Nanobody design against a PadR-family regulator

The target is a bacterial transcription regulator PadR N-terminal domain-containing protein.

Target sequence: MKKPAAPLTPAVFHILLALADGPLHGYAIMQAVEESAGPTPPMGPGTIYGSLQRMEEAGLVKELPAPGDDRRRTFALQPAGRRALAGEAERLARLTALVRSKRLVPDEA

Starting nanobody, numbered sequentially along the chain: DVQLVESGGGSVQAGGSLRLSCAASGKTYSIFAMGWFRQAPGKEREGVAAGGFLSTGTYYADSVKGRFTVSLDNAENTVYLQMNSLKPEDTALYYCAAGRPYEIDSVSESYFDYWGQGTQVTVSS

Backbone model:
């Protein structure tokens, strides 16, 4: 039986989620993460950019070659990053199904 | 290169608590995991606890489960070991280690490329 994968850190998960629809500049990634993760726990620029560097070294994302004069760094999902995101999405779907099965809203009576 | 600096060791009576810290500096983006090993006199070095920067998975030796908690701070490139309910057999030189495993399902020395000098923990009865 395969050992279940551990959850991604919030920073890694939300960065992957931000890049799911295409490459983004680092600032756009930061904005998307703030929107999807919310303010708690706060994820500052250091955490987000540090995670991007580790994710690139790990092969989850890749910095795209900058066209000519563009100094903004753009990042895209790699196949391994997409697989990691999909695995986390599947884990969340299972947890959501379990929560729904517990009848947490008692106003039927 | 990555340099590791441990702190927080010391002496405590059985039942007490200590918190170890280890900060990484240098090429910190090249490490994905940090953890703690220990070596008691006359014994082989053993893995104690480890965690990752990319996932929330953690590993604990059976002898410390429920008493020790490892945690990582991505922004500070730091690993902590909160040691509670300390026993005399926890007396050892504790080493911080850092390496590249993406998932933590064991604490093998071969996963870790960088090592601190160690910090002494002494638990008296």

All structures and effects described here come from computation, not experiment.

Step 1. Problem: Binder Y29 in CDR1 packs against target Q53 and R54, while G57 in CDR2 grazes target A6. What does Y29→D/G57→L do? Solution: The modelled interaction gets weaker, and the starting design remains the current lead. No reliable pose emerges. Lost aromatic packing could be responsible, as could the bulk added at 57.

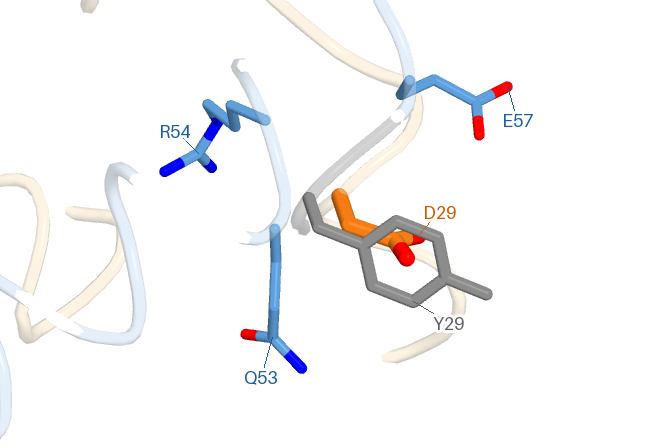
Y29→D near target Q53, R54 and E57, with the old side chain gray, the new one orange and target residues blue. The close-ups each come from a single predicted structure, whose polar contacts are dashed; the text follows the consensus of the predictions, so the two can differ.

Step 2. Problem: Binder T56 hydrogen-bonds to the backbone of target P7 and packs against T9; binder R100 forms a salt bridge with target E57. How does T56→Y/R100→Y fare? Solution: The calculation strongly disfavors it, and the nanobody cannot be placed with confidence. Tyrosine lacks the charge for the salt bridge and may also be too large at 56.

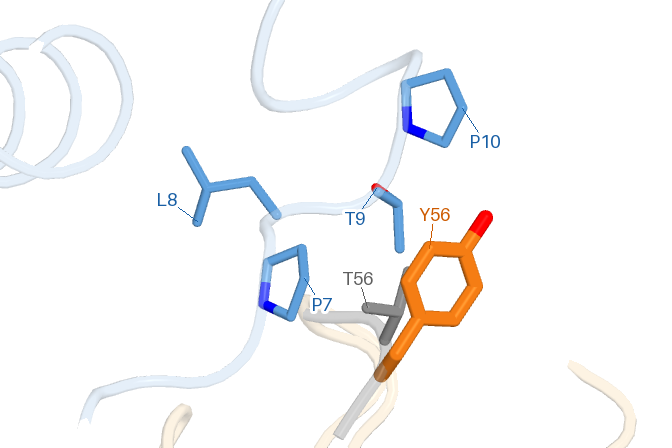
T56→Y beside target P7, L8, T9 and P10.

Step 3. Problem: Binder F53 lies against target R54, and Y102 in CDR3 has no steady contact. What follows from F53→I/Y102→G? Solution: The modelled interaction gets much weaker, with no dependable pose. An aromatic face may suit arginine better than isoleucine does, though glycine could also loosen CDR3.

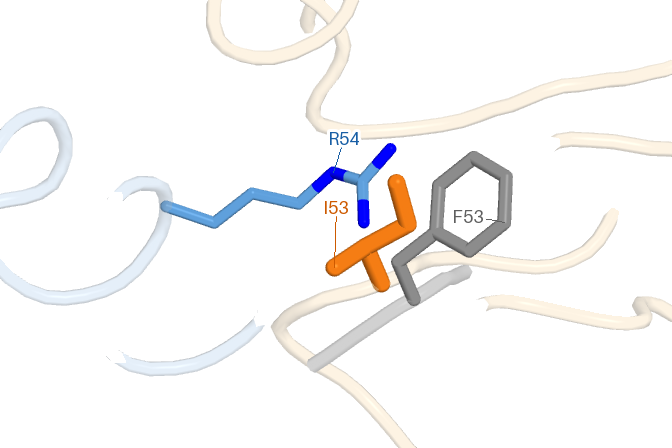
F53→I near target R54, laid onto the earlier design's pose.

Step 4. Problem: Binder T28 makes a backbone hydrogen bond to target R54, and D105 rests against target K3. What about T28→V/D105→Y? Solution: The pair is predicted to be beneficial and becomes the current lead. V28 keeps the bond, which needs no particular side chain, and Y105 still packs against K3. A ring may cover lysine's hydrocarbon stem well, but neither change is tested alone.

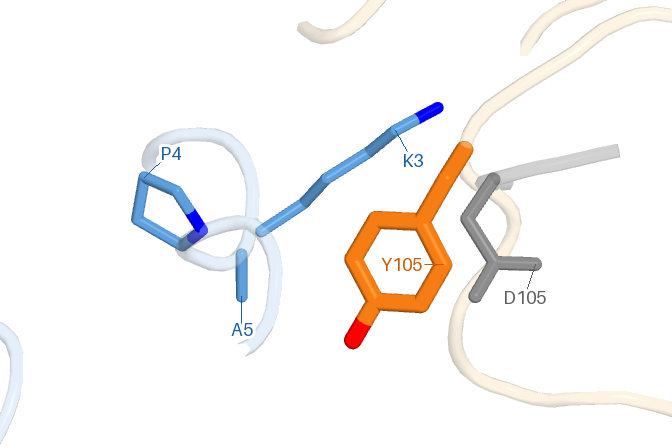
D105→Y beside target K3, P4 and A5.

Step 5. Problem: Binder L54 pairs its backbone with target T9 and packs against V12; binder G57 brushes target A6. Does L54→S/G57→R help or hurt? Solution: It is predicted to be highly deleterious, and the pose is uncertain. Serine probably cannot replace leucine's hydrophobic packing, and arginine may crowd the target's N-terminal loop.

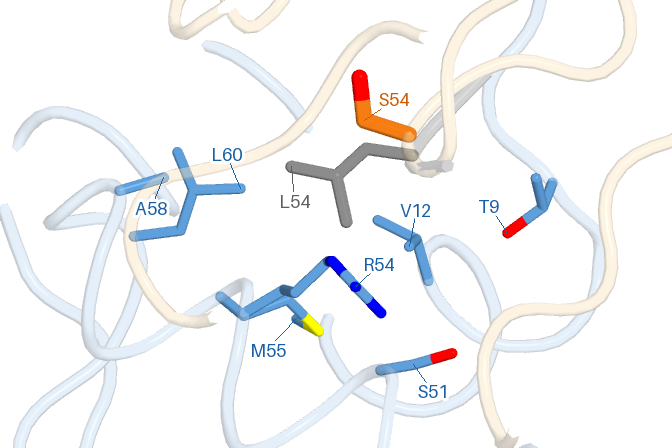
L54→S near target T9, V12 and M55, laid onto the earlier design's pose.

Step 6. Problem: Binder V28 bonds to target R54 through its backbone, and F32 packs against target R54, E57 and A58. What happens with V28→T/F32→K? Solution: The modelled interaction weakens sharply, leaving no trustworthy pose. The starting design tolerated T28, so suspicion falls on lysine, which removes a ring and brings positive charge near R54.

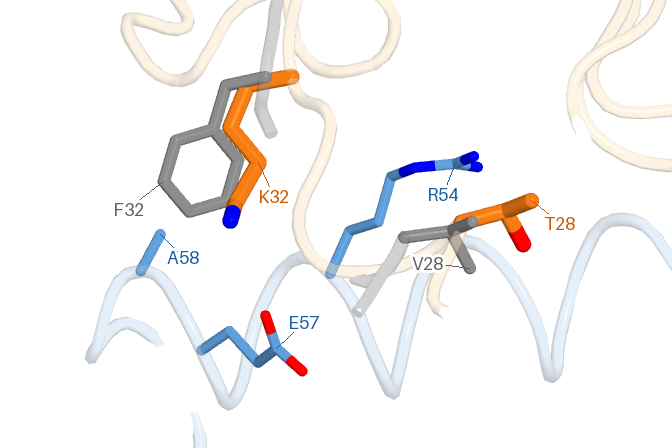
F32→K and V28→T with target R54, E57 and A58.

Step 7. Problem: Binder V28 holds target R54 by a backbone bond, while L54 contacts target T9 and V12. How is V28→L/L54→A judged? Solution: It is heavily disfavored by the calculation, which finds no convincing pose. Alanine may be too short to reach V12, although the larger residue at 28 could contribute.

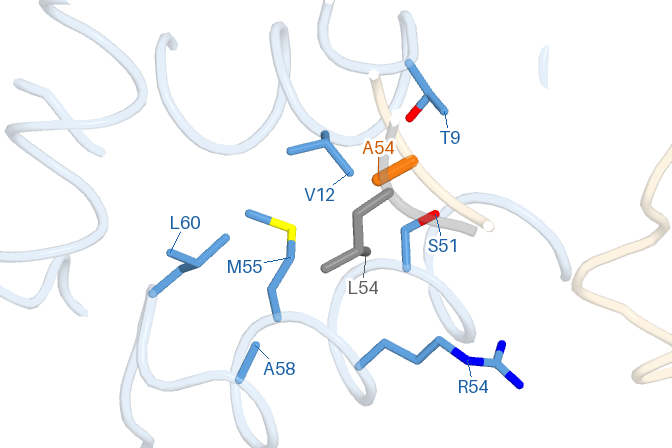
L54→A near target T9, V12 and M55, laid onto the earlier design's pose.

Step 8. Problem: In the current lead, binder Y29 covers target G50, Q53 and R54, and S30 lies against target E57. What does Y29→N/S30→H bring? Solution: The predicted effect is deleterious. N29 only skims Q53, R54 and E57, and H30 hardly meets E57. Tyrosine's broad contact with the helix is probably missed.

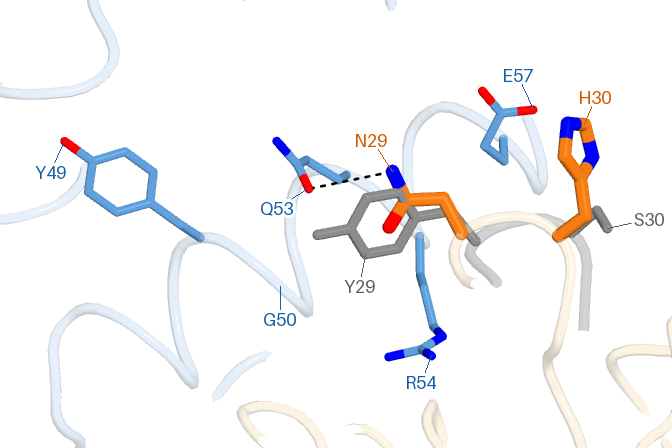
Y29→N and S30→H near target G50, Q53, R54 and E57.

Step 9. Problem: Binder G52 has no steady target contact, and Y102 just reaches target L60. What comes of G52→L/Y102→I? Solution: The modelled interaction gets much stronger, and this becomes the current lead. I102 packs against target A58, a natural partner for an aliphatic side chain. L52 still makes no steady contact but might support CDR2 from within, so the credit cannot be divided.

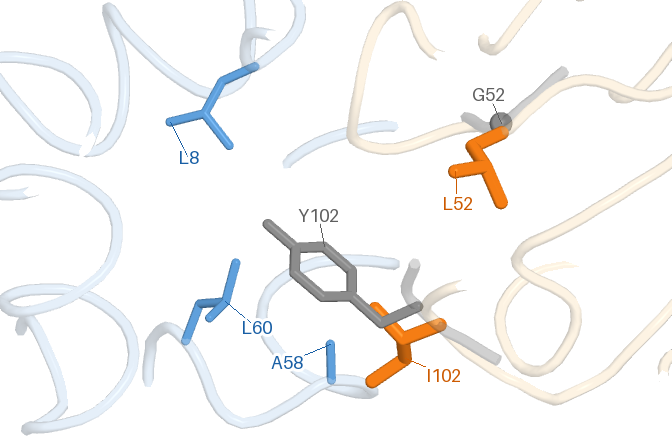
Y102→I and G52→L with target L8, A58 and L60.

Step 10. Problem: Binder F32 sits against target R54, E57 and A58, and G57 lightly touches target A6. What is the effect of F32→R/G57→L? Solution: The calculation strongly disfavors the pair and gives no credible pose. Arginine could in principle pair with E57, but this patch seems to prefer a nonpolar ring. Leucine at 57 may share the blame.

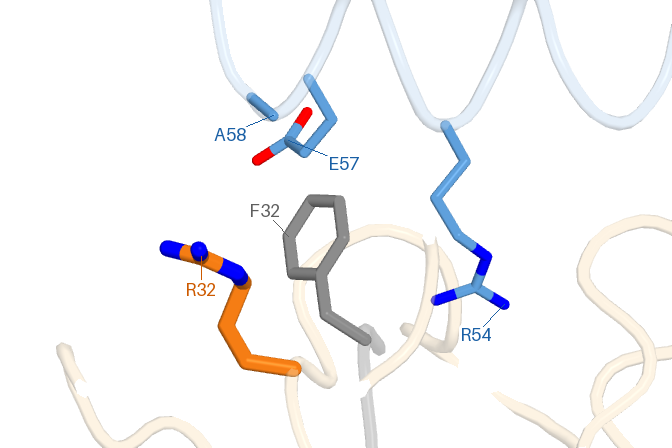
F32→R near target R54, E57 and A58.

Step 11. Problem: Binder T56 bonds to the backbone of target P7 through both backbone and side chain, and packs against T9. What does T56→A do alone? Solution: It is predicted to be neutral, and the current lead keeps threonine. A56 retains only the backbone bond to P7, suggesting that the side-chain contacts add little.

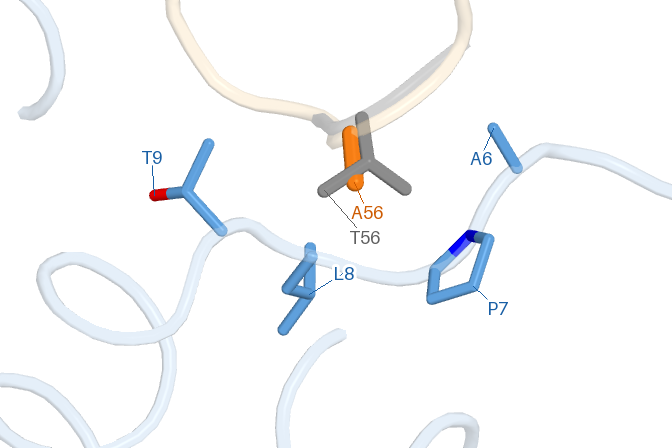
T56→A beside target A6, P7, L8 and T9.

Step 12. Problem: Binder Y29 packs against target G50, Q53 and R54, and F53 also meets R54. How does Y29→Q/F53→N turn out? Solution: A much weaker interaction is modelled, without a reliable pose. Amides can hydrogen-bond, but probably cannot replace two aromatic surfaces around the arginine.

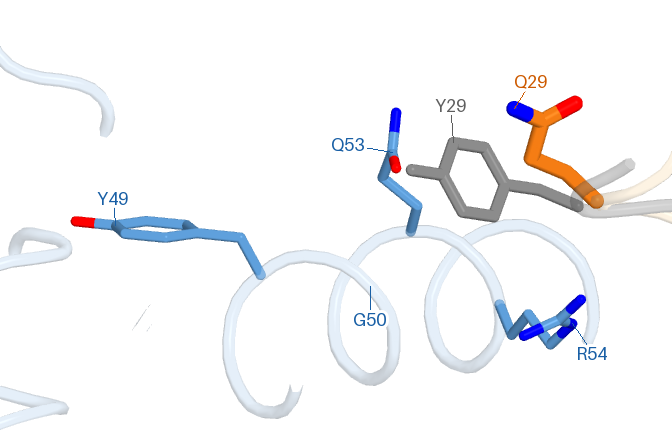
Y29→Q near target Y49, G50, Q53 and R54.

Step 13. Problem: Binder I31 makes a backbone bond to target R54, and Y105 packs against target K3 and bonds to it through the backbone. What about I31→F/Y105→E? Solution: The modelled interaction is essentially unchanged, and neither change is kept. F31 preserves the bond, while E105 scarcely touches K3 despite its opposite charge. Unless the effects cancel, both positions seem tolerant.

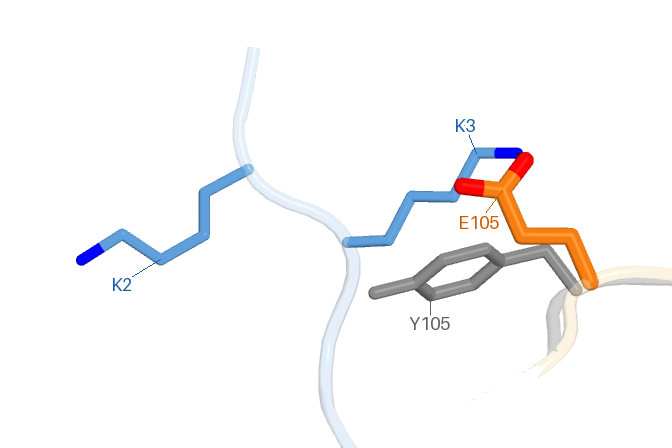
Y105→E beside target K2 and K3.

Step 14. Problem: Binder F53 packs against target R54, and T56 contacts target P7 and T9. What results from F53→H/T56→R? Solution: The pair is predicted to be severely deleterious, and its placement is uncertain. Histidine's smaller, more polar ring may be a poor substitute, and arginine may not fit where threonine and alanine do.

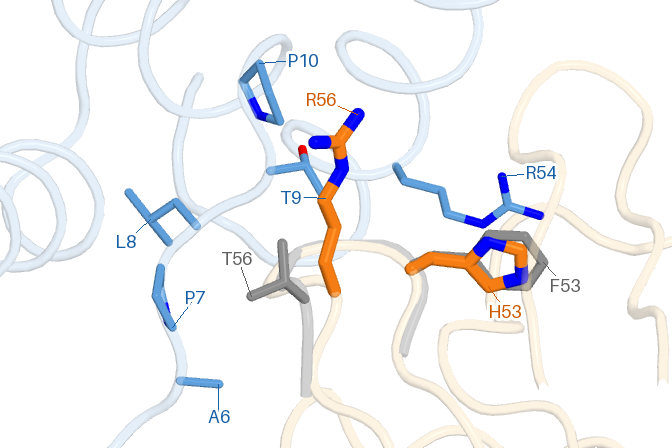
T56→R and F53→H near target P7, T9 and R54, laid onto the earlier design's pose.

Step 15. Problem: Binder F32 covers target R54, E57 and A58, while T56 lies along target P7 and T9. How does F32→A/T56→I compare? Solution: It is disfavored by the calculation. I56 keeps the backbone bond and packs against P7 and T9, but A32 has no steady contact. Binder I102 loses target A58, while binder L54 gains packing with target R54 and framework N74 bonds to target S51. The missing ring is the likelier cause.

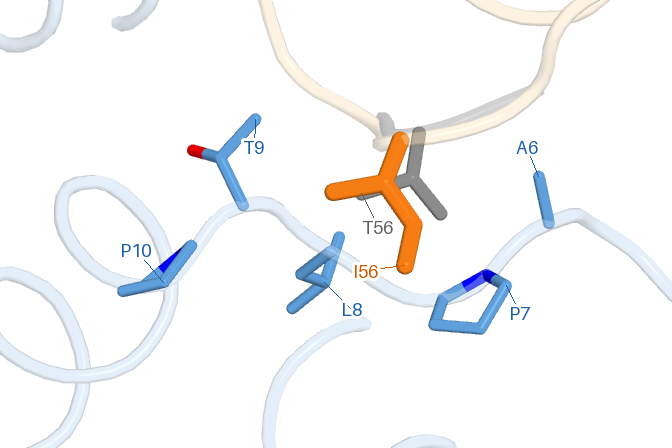
T56→I beside target P7, L8, T9 and P10.

Step 16. Problem: Binder Y29 rests on target G50, Q53 and R54, and S30 grazes target E57. What does Y29→G/S30→D do? Solution: The modelled interaction gets weaker. G29 makes only faint contact with R54 and E57, and D30 packs against E57, putting two negative charges together. Lost packing and repulsion may both matter.

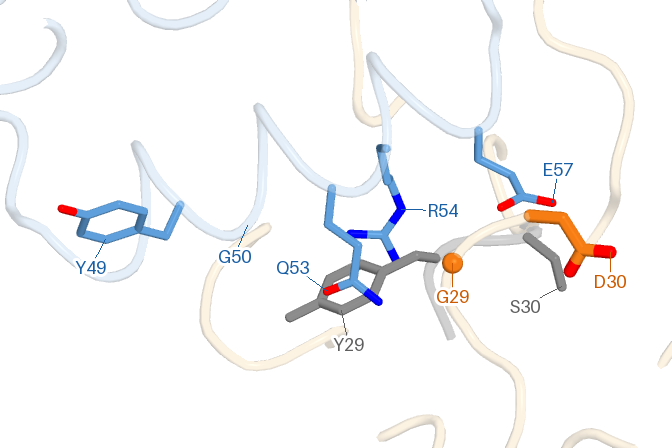
Y29→G and S30→D near target G50, Q53, R54 and E57.

Step 17. Problem: Binder S55 packs against target A6. What difference does S55→T make? Solution: The calculation favors it, and it joins the current lead. T55 contacts target A6, P7 and L8, so the added methyl group probably fits this nonpolar stretch more fully.

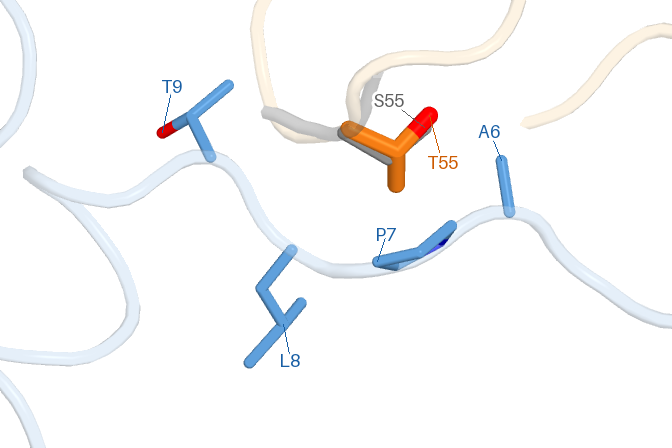
S55→T beside target A6, P7, L8 and T9.

Step 18. Problem: Binder S30 lies against target E57, and L54 bonds to target T9 and packs against V12. What follows from S30→N/L54→T? Solution: The predicted effect is strongly deleterious, so the current lead stands. N30 only brushes E57, yet T54 keeps both the backbone bond and the V12 contact. Threonine may bury less nonpolar surface, but the contacts do not explain so large a loss.

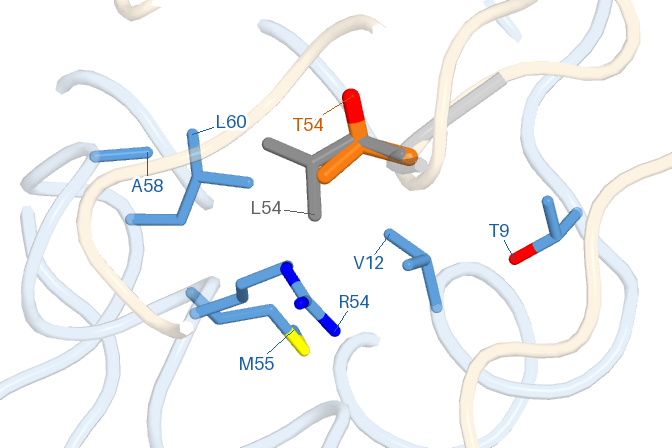
L54→T near target T9, V12, M55 and A58.

The best design comes from step 17 and carries T28→V/G52→L/S55→T/Y102→I/D105→Y. Its interface is confidently modelled, and the calculation favors it greatly over the start.

Final sequence: DVQLVESGGGSVQAGGSLRLSCAASGKVYSIFAMGWFRQAPGKEREGVAAGLFLTTGTYYADSVKGRFTVSLDNAENTVYLQMNSLKPEDTALYYCAAGRPIEIYSVSESYFDYWGQGTQVTVSS

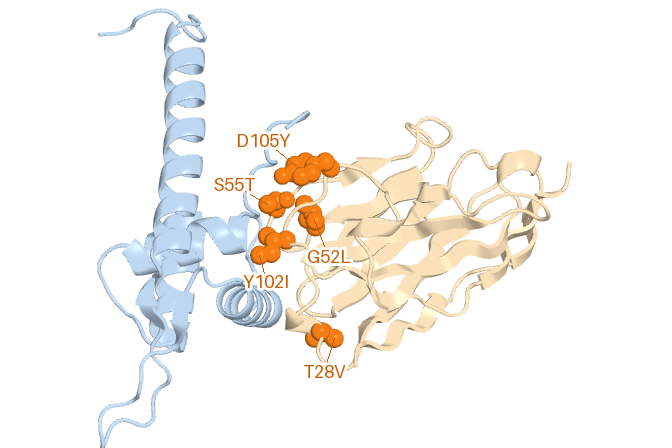
The final complex, with the target pale blue, the binder pale orange and side chains that differ from the start as orange spheres.

The predictions favor a binder that surrounds target R54, with aromatic rings at 29, 32 and 53, backbone hydrogen bonds from 28 and 31, and hydrogen bonds from framework N74 and N77. Along target A6 to V12, they favor backbone pairing from 54 and 56, leucine at 54, threonine at 55 and a small residue at 56. Isoleucine at 102, against target A58, is favored together with leucine at 52. Position 105 appears less important and has no steady contact in the final model.

The calculations argue against giving up the three rings, shortening L54, placing an acid at 30 beside target E57, or putting very large residues at 56 or bulk at 57. These warnings all come from paired changes, so each position's share remains an inference.